# Substitutions in a minibinder against a Mut7-C RNAse domain-containing protein

The target was the Mut7-C RNAse domain-containing protein from Candidatus Jordarchaeia archaeon.

Target sequence: MSVYKEESYGGERRFACDAMLGRLARWLRLLGYYTFYSPKIGDNELLEVCIREDLNLLTRDVDFFKRATSCGLKVKLIQKNSFEEQFFEVAGFFGLNLSISPENSRCPECNGLIQSVDREEIKYKVSANTLDSYDAFWICTNCGQVYWRGRMWRSMTRIVERTKEKLKSRV

Starting binder sequence: QASPPQRARDRERVLARVRELLENQGPELQEALANWAAMALVFLGLDDPELREEVRALLSPALFERFQAFLREFKEEYERRHQ

Predicted structure:
């Protein structure tokens, strides 16, 4: 399938990750892509979810990949060992929009929607040191997890920028 | 049960996927088409005469027979799981 963008951008790809791809699922969510991930789900149920929700299945399991292919699912086998290489492969294959911002992200823990939130509303959920160090916070409207642009955000941004550069050099 | 707008979107998605799979000429991929279409009709609750006829019109007679065989198998399995 072509990795081509048309009038719709930033939200058309929807994913499911098998149990071995939890970190990839979290990053796809942070990029704003709906991504189903349940580490204890069985293969039959995952196939059904992919059909019901129109998901692109990502898996490291060769046998499951072959089965999903024989069932006509949209499925990609992820064979690279390092996370950055896995992310590069997926980003290129699906033509991901690599623009990240909390306002456009999904919750990496539960796939829910994230919105900005006042410090007063979350002061009991984070350390005083965090409240003193950061001035902008977001919260998942589904699970209540609080987020901010800390060290992990900076690491993620670096990998995304490296991925953008590598994709541009591929012609 | 999906809403009427969602059912309409699901119906269009099923037919679009069937057409996409038909563009692949290999026998293995044609078998995958029949398998997928049958599962989609069962899992999405779309197995009605109108959609079956649209699927029939897209497939060769032999491939449609495979689709119907898969459909019977999946419906029986689904019913067993929900007894």
């Amino acid at each position: 399938m072509s990795v081509y963008k048309e009038e719709s951008y930033g939200g058309e790809r929807r994913f499911a990750c098998d149990a071995m791809l939890g970190r990839l699922a979290r990053w796809l969510r942070l990029l704003g892509y709906y991504t189903f991930y349940s580490p204890k789900i069985g293969d039959n149920e995952l196939l059904e979810v992919c059909i019901r929700e129109d998901l692109n299945l990502l898996t490291r399991d060769v046998d499951f990949f072959k089965r999903a292919t024989s069932c006509g699912l949209k499925v990609k086998l992820i064979q690279k060992n390092s996370f950055e290489e896995q992310f590069f492969e997926v980003a290129g294959f699906f033509g991901l929009n690599l623009s990240i911002s909390p306002e456009n992200s999904r919750c990496p823990e539960c796939n829910g929607l994230i919105q900005s939130v006042d410090r007063e509303e979350i002061k009991y959920k984070v350390s005083a040191n965090t409240l003193d160090s950061y001035d902008a916070f977001w919260i998942c409207t589904n699970c209540g997890q609080v987020y901010w642009r800390g060290r992990m955000w900076r690491s993620m941004t670096r990998i995304v920028e490296r991925t953008k550069e590598k994709l541009k050099s591929r012609v | 049960q999906a809403s009427p707008p969602q059912r309409a979107r699901d119906r269009e998605r099923v037919l679009a996927r069937v057409r996409e799979l038909l563009e692949n000429q290999g026998p293995e991929l044609q078998e995958a088409l029949a398998n997928w279409a049958a599962m989609a009709l069962v899992f999405l609750g779309l197995d009605d005469p109108e959609l079956r006829e649209e699927v029939r019109a897209l497939l060769s007679p032999a491939l449609f027979e495979r689709f119907q065989a898969f459909l019977r198998e999946f419906k029986e399995e689904y019913e067993r799981r929900h007894q």

All structures and outcomes described here are computational predictions, and none was measured experimentally.

## Arg13Ile and Ala40Leu

The first step combined Arg13Ile in binder helix 1 with Ala40Leu in helix 2 and was predicted to weaken binding greatly. Arg13 had hydrogen-bonded to the backbone of target Ile51 and lain against target Asp54, forming a salt bridge, while Ala40 had only grazed that isoleucine. The variant could not be placed reliably. Lost polar bonds or crowding by leucine may have been responsible, and the starting design remained the current lead.

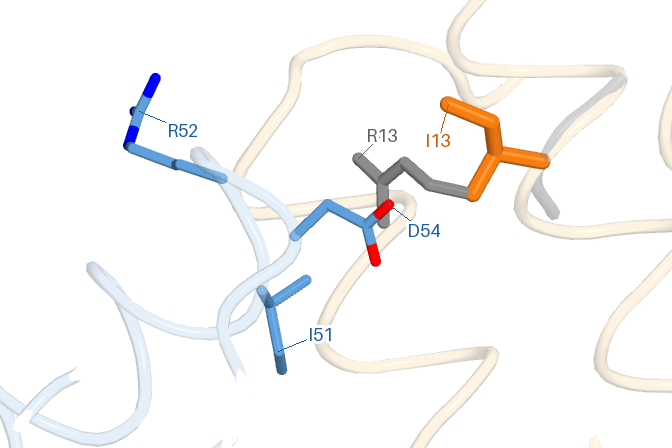
Arg13Ile overlaid on the earlier pose, with the old side chain gray, the new one orange, and target Ile51, Arg52 and Asp54 blue. Dashes in these pictures mark polar contacts in a single prediction; the discussion ignores those that don't recur across predictions.

## Met39Leu and Ala62Glu

With Met39Leu in helix 2 and Ala62Glu in helix 4, predicted affinity was much lower. Met39 had rested against target Ile51 and Cys71, whereas Ala62 had made no lasting contact. No dependable binding mode emerged, and the pair was dropped. Branched leucine may have fitted this nonpolar patch less well than flexible methionine.

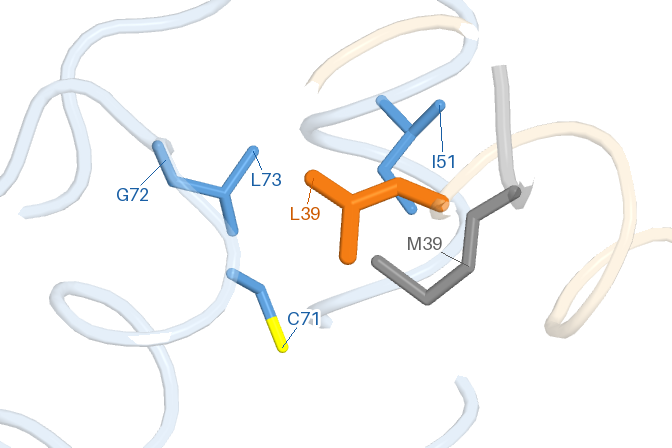
Met39Leu beside target Ile51, Cys71, Gly72 and Leu73.

## Ala40Arg and Phe43Lys

Ala40Arg and Phe43Lys, both in helix 2, were expected to hurt severely and were discarded. Phe43 had covered target Glu48 and Ile51, with a backbone hydrogen bond to target Arg52. The variant's placement was uncertain, but removing the ring and putting two positive charges near hydrophobic target Ile51 was plausibly costly.

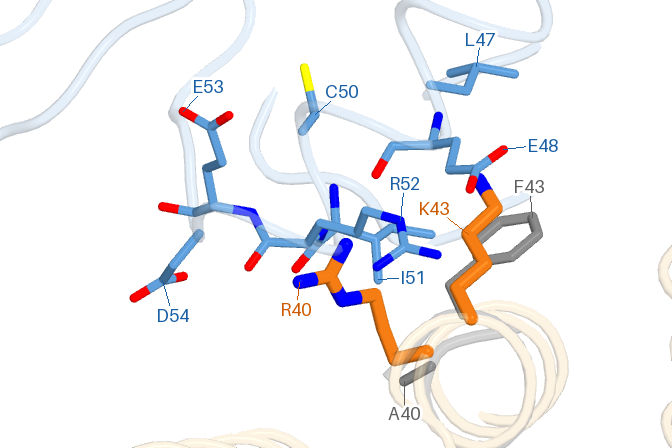
Phe43Lys and Ala40Arg overlaid on the earlier pose, near target Glu48, Ile51, Arg52 and Asp54.

## Asn35Ser and Phe43Tyr

The helix 2 substitutions Asn35Ser and Phe43Tyr were predicted to strengthen binding, and this variant became the current lead. Asn35 had hydrogen-bonded to the backbone of target Ser70 and leaned on target Cys71; the shorter serine merely brushed both. Tyr43 preserved the phenylalanine's contacts while adding a hydroxyl group.

Elsewhere, binder Glu77 gained packing and a hydrogen bond with target Asn44, and binder Leu44 reached target Ile51, while binder Trp36 lost its packing against target Ile51 and Cys71. The interface had apparently shifted, though this step alone could not credit either substitution.

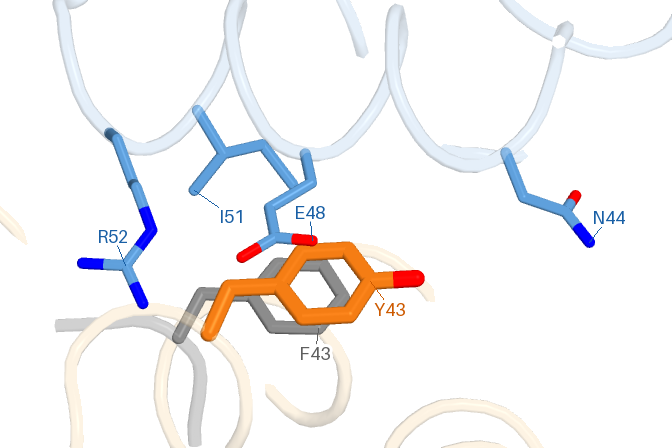
Phe43Tyr beside target Asn44, Glu48, Ile51 and Arg52.

## Met39Leu and Phe64Trp

Pairing Met39Leu with Phe64Trp in helix 4 lowered predicted affinity, so the current lead stood. Leu39 still met target Ile51 and Cys71, and neither residue at binder position 64 consistently touched the target. However, binder Leu44, Glu77 and Arg81 lost packing against target Ile51, Asn44 and Glu45, respectively. Conservative substitutions thus appeared able to preserve local contacts while loosening others.

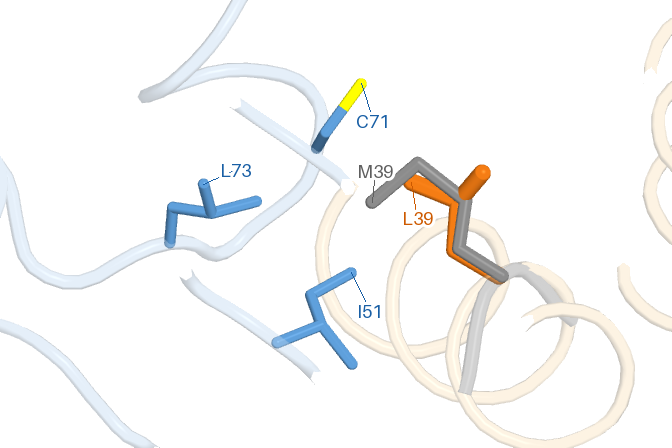
Met39Leu beside target Ile51, Cys71 and Leu73.

## Ala32Met and Tyr78Trp

Ala32Met in helix 2 and Tyr78Trp in helix 4 were predicted to weaken binding sharply and were not kept. Ala32 had sat against target Ser70, and Tyr78 had contacted target Glu48 and hydrogen-bonded to target Arg52. The variant had no convincing position on the target. Either larger side chain might have caused crowding, and tryptophan also lacked tyrosine's hydroxyl.

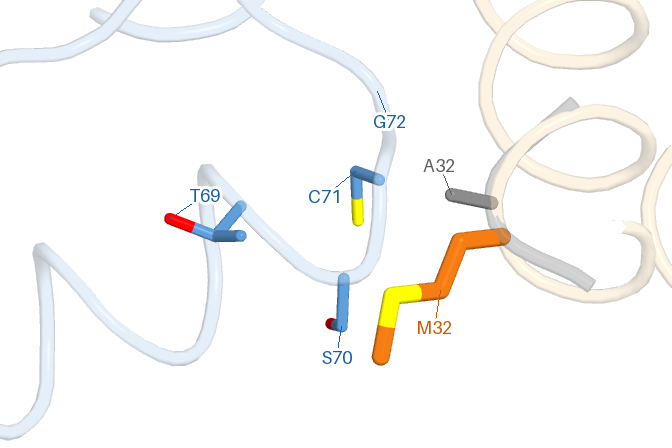
Ala32Met overlaid on the earlier pose, near target Thr69, Ser70, Cys71 and Gly72.

## Ser35Met and Tyr43His

Predicted affinity fell far below that of the current lead with Ser35Met and Tyr43His. The modelled complex was too uncertain to reveal new contacts. Histidine's smaller, more polar ring may have covered target Glu48 and Ile51 poorly, or methionine may have been too long for the space by target Ser70 and Cys71.

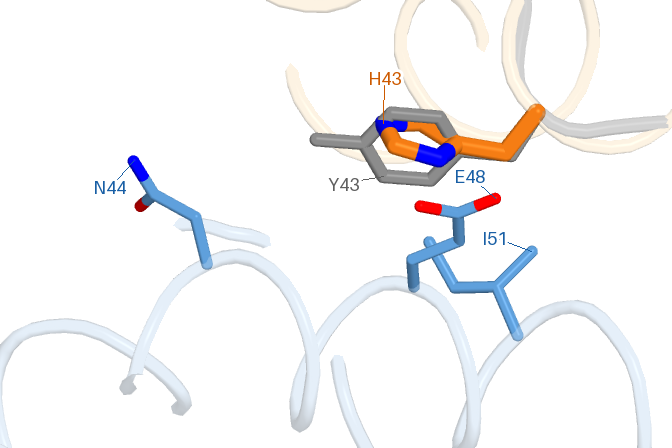
Tyr43His overlaid on the earlier pose, near target Asn44, Glu48 and Ile51.

## Ala32Asn and Glu77Gln

Ala32Asn, together with Glu77Gln in helix 4, was expected to hurt greatly, and both were set aside. They added polar bulk beside target Ser70 and removed the charge from a hydrogen-bond partner of target Asn44. Glutamine can still form hydrogen bonds, but without a reliable complex, the effects could not be separated.

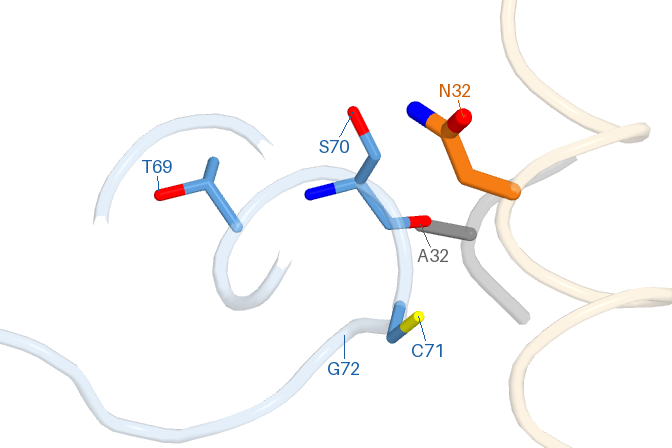
Ala32Asn beside target Thr69, Ser70, Cys71 and Gly72.

## Arg13Asn and Ala32Ser

Arg13Asn with Ala32Ser gave a much lower predicted affinity than the current lead. The binding mode was unresolved. Short, neutral asparagine could not reproduce arginine's salt bridge to target Asp54, a likely cost, although the hydroxyl added next to target Ser70 may also have contributed.

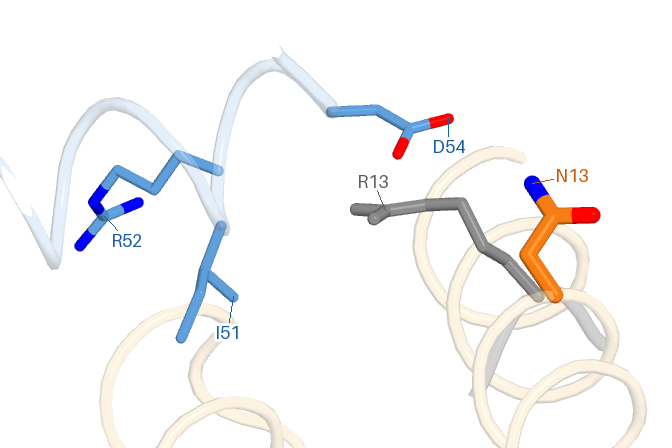
Arg13Asn overlaid on the earlier pose, near target Ile51, Arg52 and Asp54.

## Arg13Met and Tyr43Phe

Arg13Met and the reversion Tyr43Phe were predicted to weaken binding substantially, leaving the current lead unchanged. No trustworthy arrangement was found. Methionine offered length but no charge for target Asp54, and phenylalanine removed the hydroxyl from the ring beside target Glu48. Every replacement of Arg13 had fared badly, suggesting that its charged tip mattered, though none was tested alone.

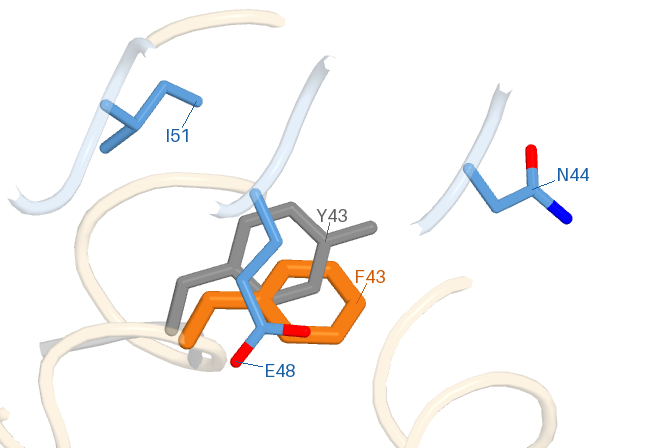
Tyr43Phe overlaid on the earlier pose, near target Asn44, Glu48 and Ile51.

## Ser35Asn and Ala62Glu

Ser35Asn and Ala62Glu were expected to help, and both entered the current lead. Where serine had made only glancing contact, the restored Asn35 hydrogen-bonded to the backbone of target Ser70 and settled against target Cys71. Binder Met39 also reached target Leu47, while Glu62 made no persistent contact. The recovered hydrogen bond was the likelier explanation. In hindsight, this pointed to Phe43Tyr for the earlier gain and to Met39Leu for the loss in the second step.

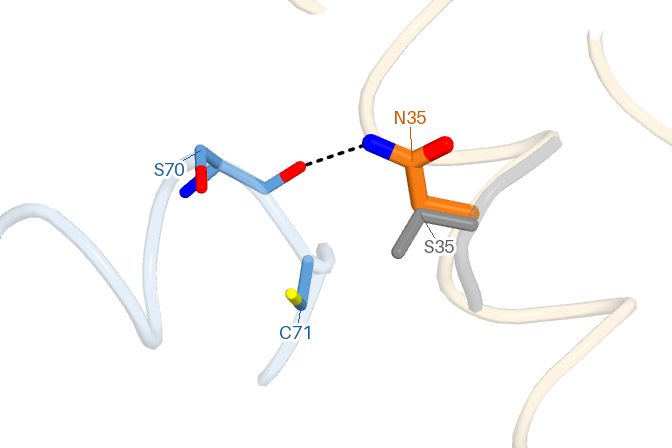
Ser35Asn beside target Ser70 and Cys71.

## Arg17Thr and Glu77Asn

With Arg17Thr in helix 1 and Glu77Asn in helix 4, predicted affinity was far lower, and neither was retained. Arg17 had hydrogen-bonded to the backbone of target Gly72, and Glu77 to target Asn44. The shorter replacements may have been unable to span those gaps, but the variant's position was too doubtful to confirm this.

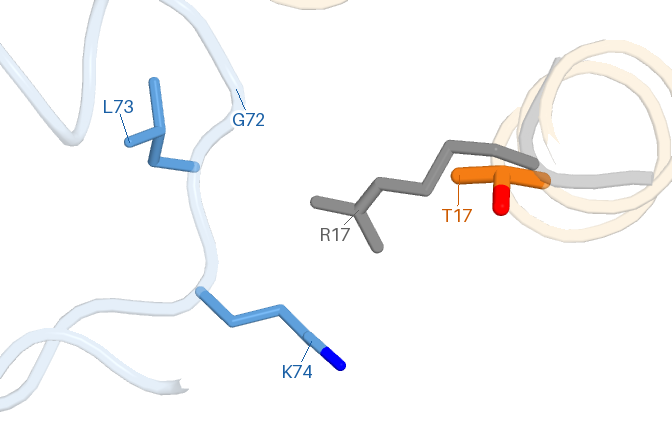
Arg17Thr overlaid on the earlier pose, near target Gly72, Leu73 and Lys74.

## Phe64Trp and Phe74His

Phe64Trp and Phe74His, both in helix 4, were predicted to strengthen binding and were carried forward. Neither position steadily engaged the target before or after, and binder Trp36 lost its packing against target Leu73. The contacts therefore did not explain the gain. A change in how the binder's own helices fitted together was one possibility.

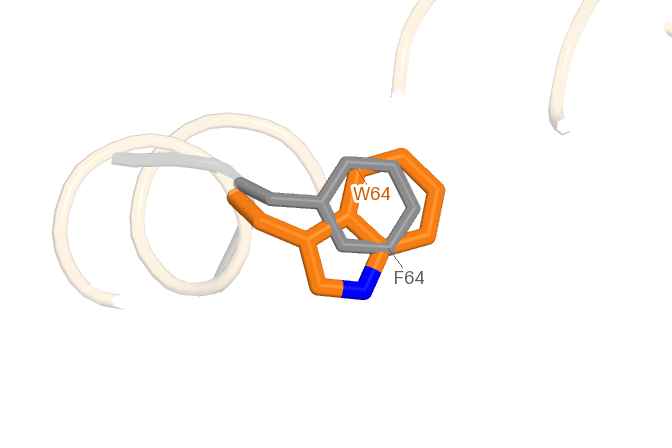
Phe64Trp with the old binder overlaid on the new pose and no target residue near enough to draw.

## Arg7Gln and Tyr43Phe

Combining Arg7Gln in helix 1 with Tyr43Phe was expected to hurt greatly, so the current lead was kept. Binder position 7 had no stable target contact in either form. Phe43 retained the packing against target Glu48 and Ile51 and the backbone hydrogen bond to target Arg52, but binder Glu77 no longer packed against target Asn44. These modest changes did not readily account for so large a loss.

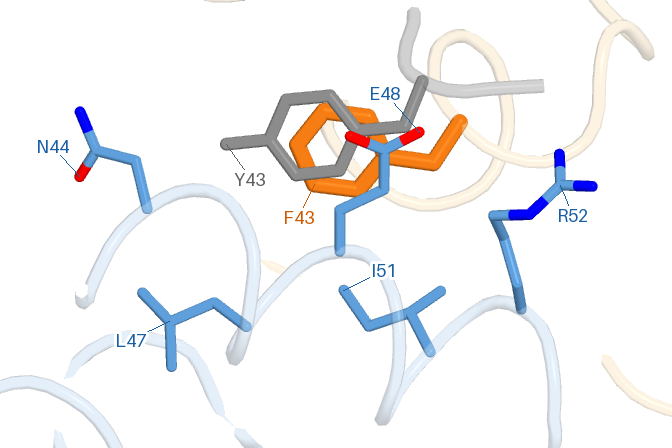
Tyr43Phe beside target Asn44, Leu47, Glu48, Ile51 and Arg52.

## Ser3Pro and Tyr43Phe

Ser3Pro, in the binder's N-terminal loop, and Tyr43Phe gave a predicted affinity far below that of the current lead. Position 3 formed no lasting contact before or after, and Phe43 again kept the tyrosine's partners. Binder Asn35, however, lost its hydrogen bond to target Ser70, and binder Met39 and Glu77 lost packing against target Leu47 and Asn44, respectively. Similar outcomes with different companion substitutions outside the interface implicated Tyr43Phe. The hydroxyl may have helped seat the binder, although no hydrogen bond was assigned to it.

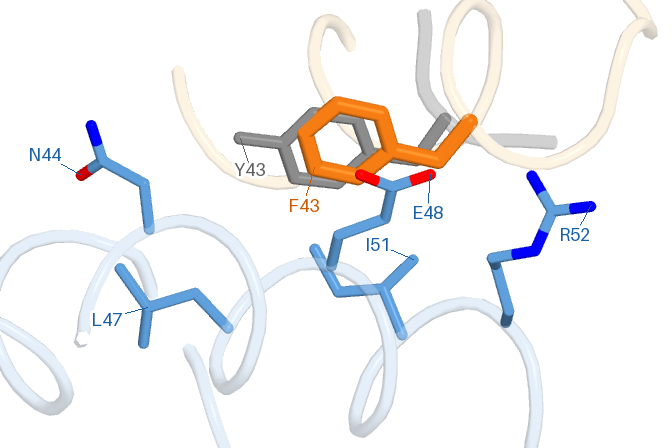
Tyr43Phe with the surrounding target residues Asn44, Leu47, Glu48, Ile51 and Arg52.

## The final design: Phe43Tyr, Ala62Glu, Phe64Trp and Phe74His

The best design overall carried these four substitutions. Its predicted affinity was far higher than that of the starting binder, and its interface was modelled with confidence.

Final binder sequence: QASPPQRARDRERVLARVRELLENQGPELQEALANWAAMALVYLGLDDPELREEVRALLSPELWERFQAFLREHKEEYERRHQ

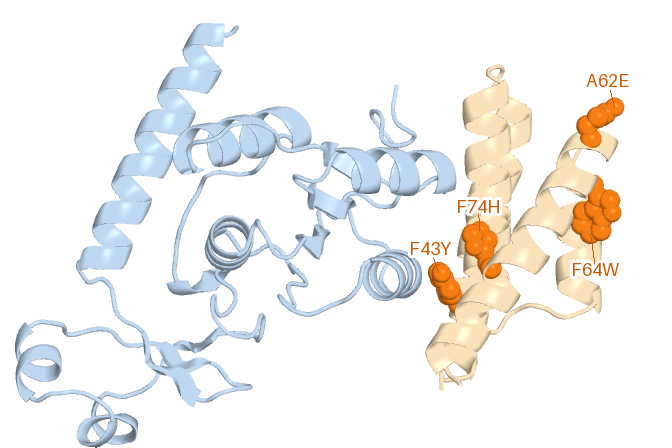
The final complex, with the target pale blue, the binder pale orange, and side chains that differ from the start as orange spheres.

## What the predictions favored

The predictions favored a nonpolar face on binder helix 2, with Trp36, flexible Met39 and Tyr43 gathered around target Ile51, and Leu44 against target Arg52. Tyrosine appeared preferable to phenylalanine at binder position 43. Beside target Ser70, the favored binder residues were a small alanine at 32 and a hydrogen-bonding asparagine at 35.

Long, charged binder side chains surrounded this face. Arg13 engaged target Asp54 and the Ile51 backbone, Arg17 reached the backbone of target Gly72, Glu77 bonded to target Asn44, and Arg81 formed a salt bridge with target Glu48.

Because substitutions came in pairs, individual preferences remained inferences. The predictions argued against shortening or neutralizing binder residues 13, 17 and 77, enlarging 32 or 40, placing leucine at 39, or replacing Tyr43, even with a close chemical relative.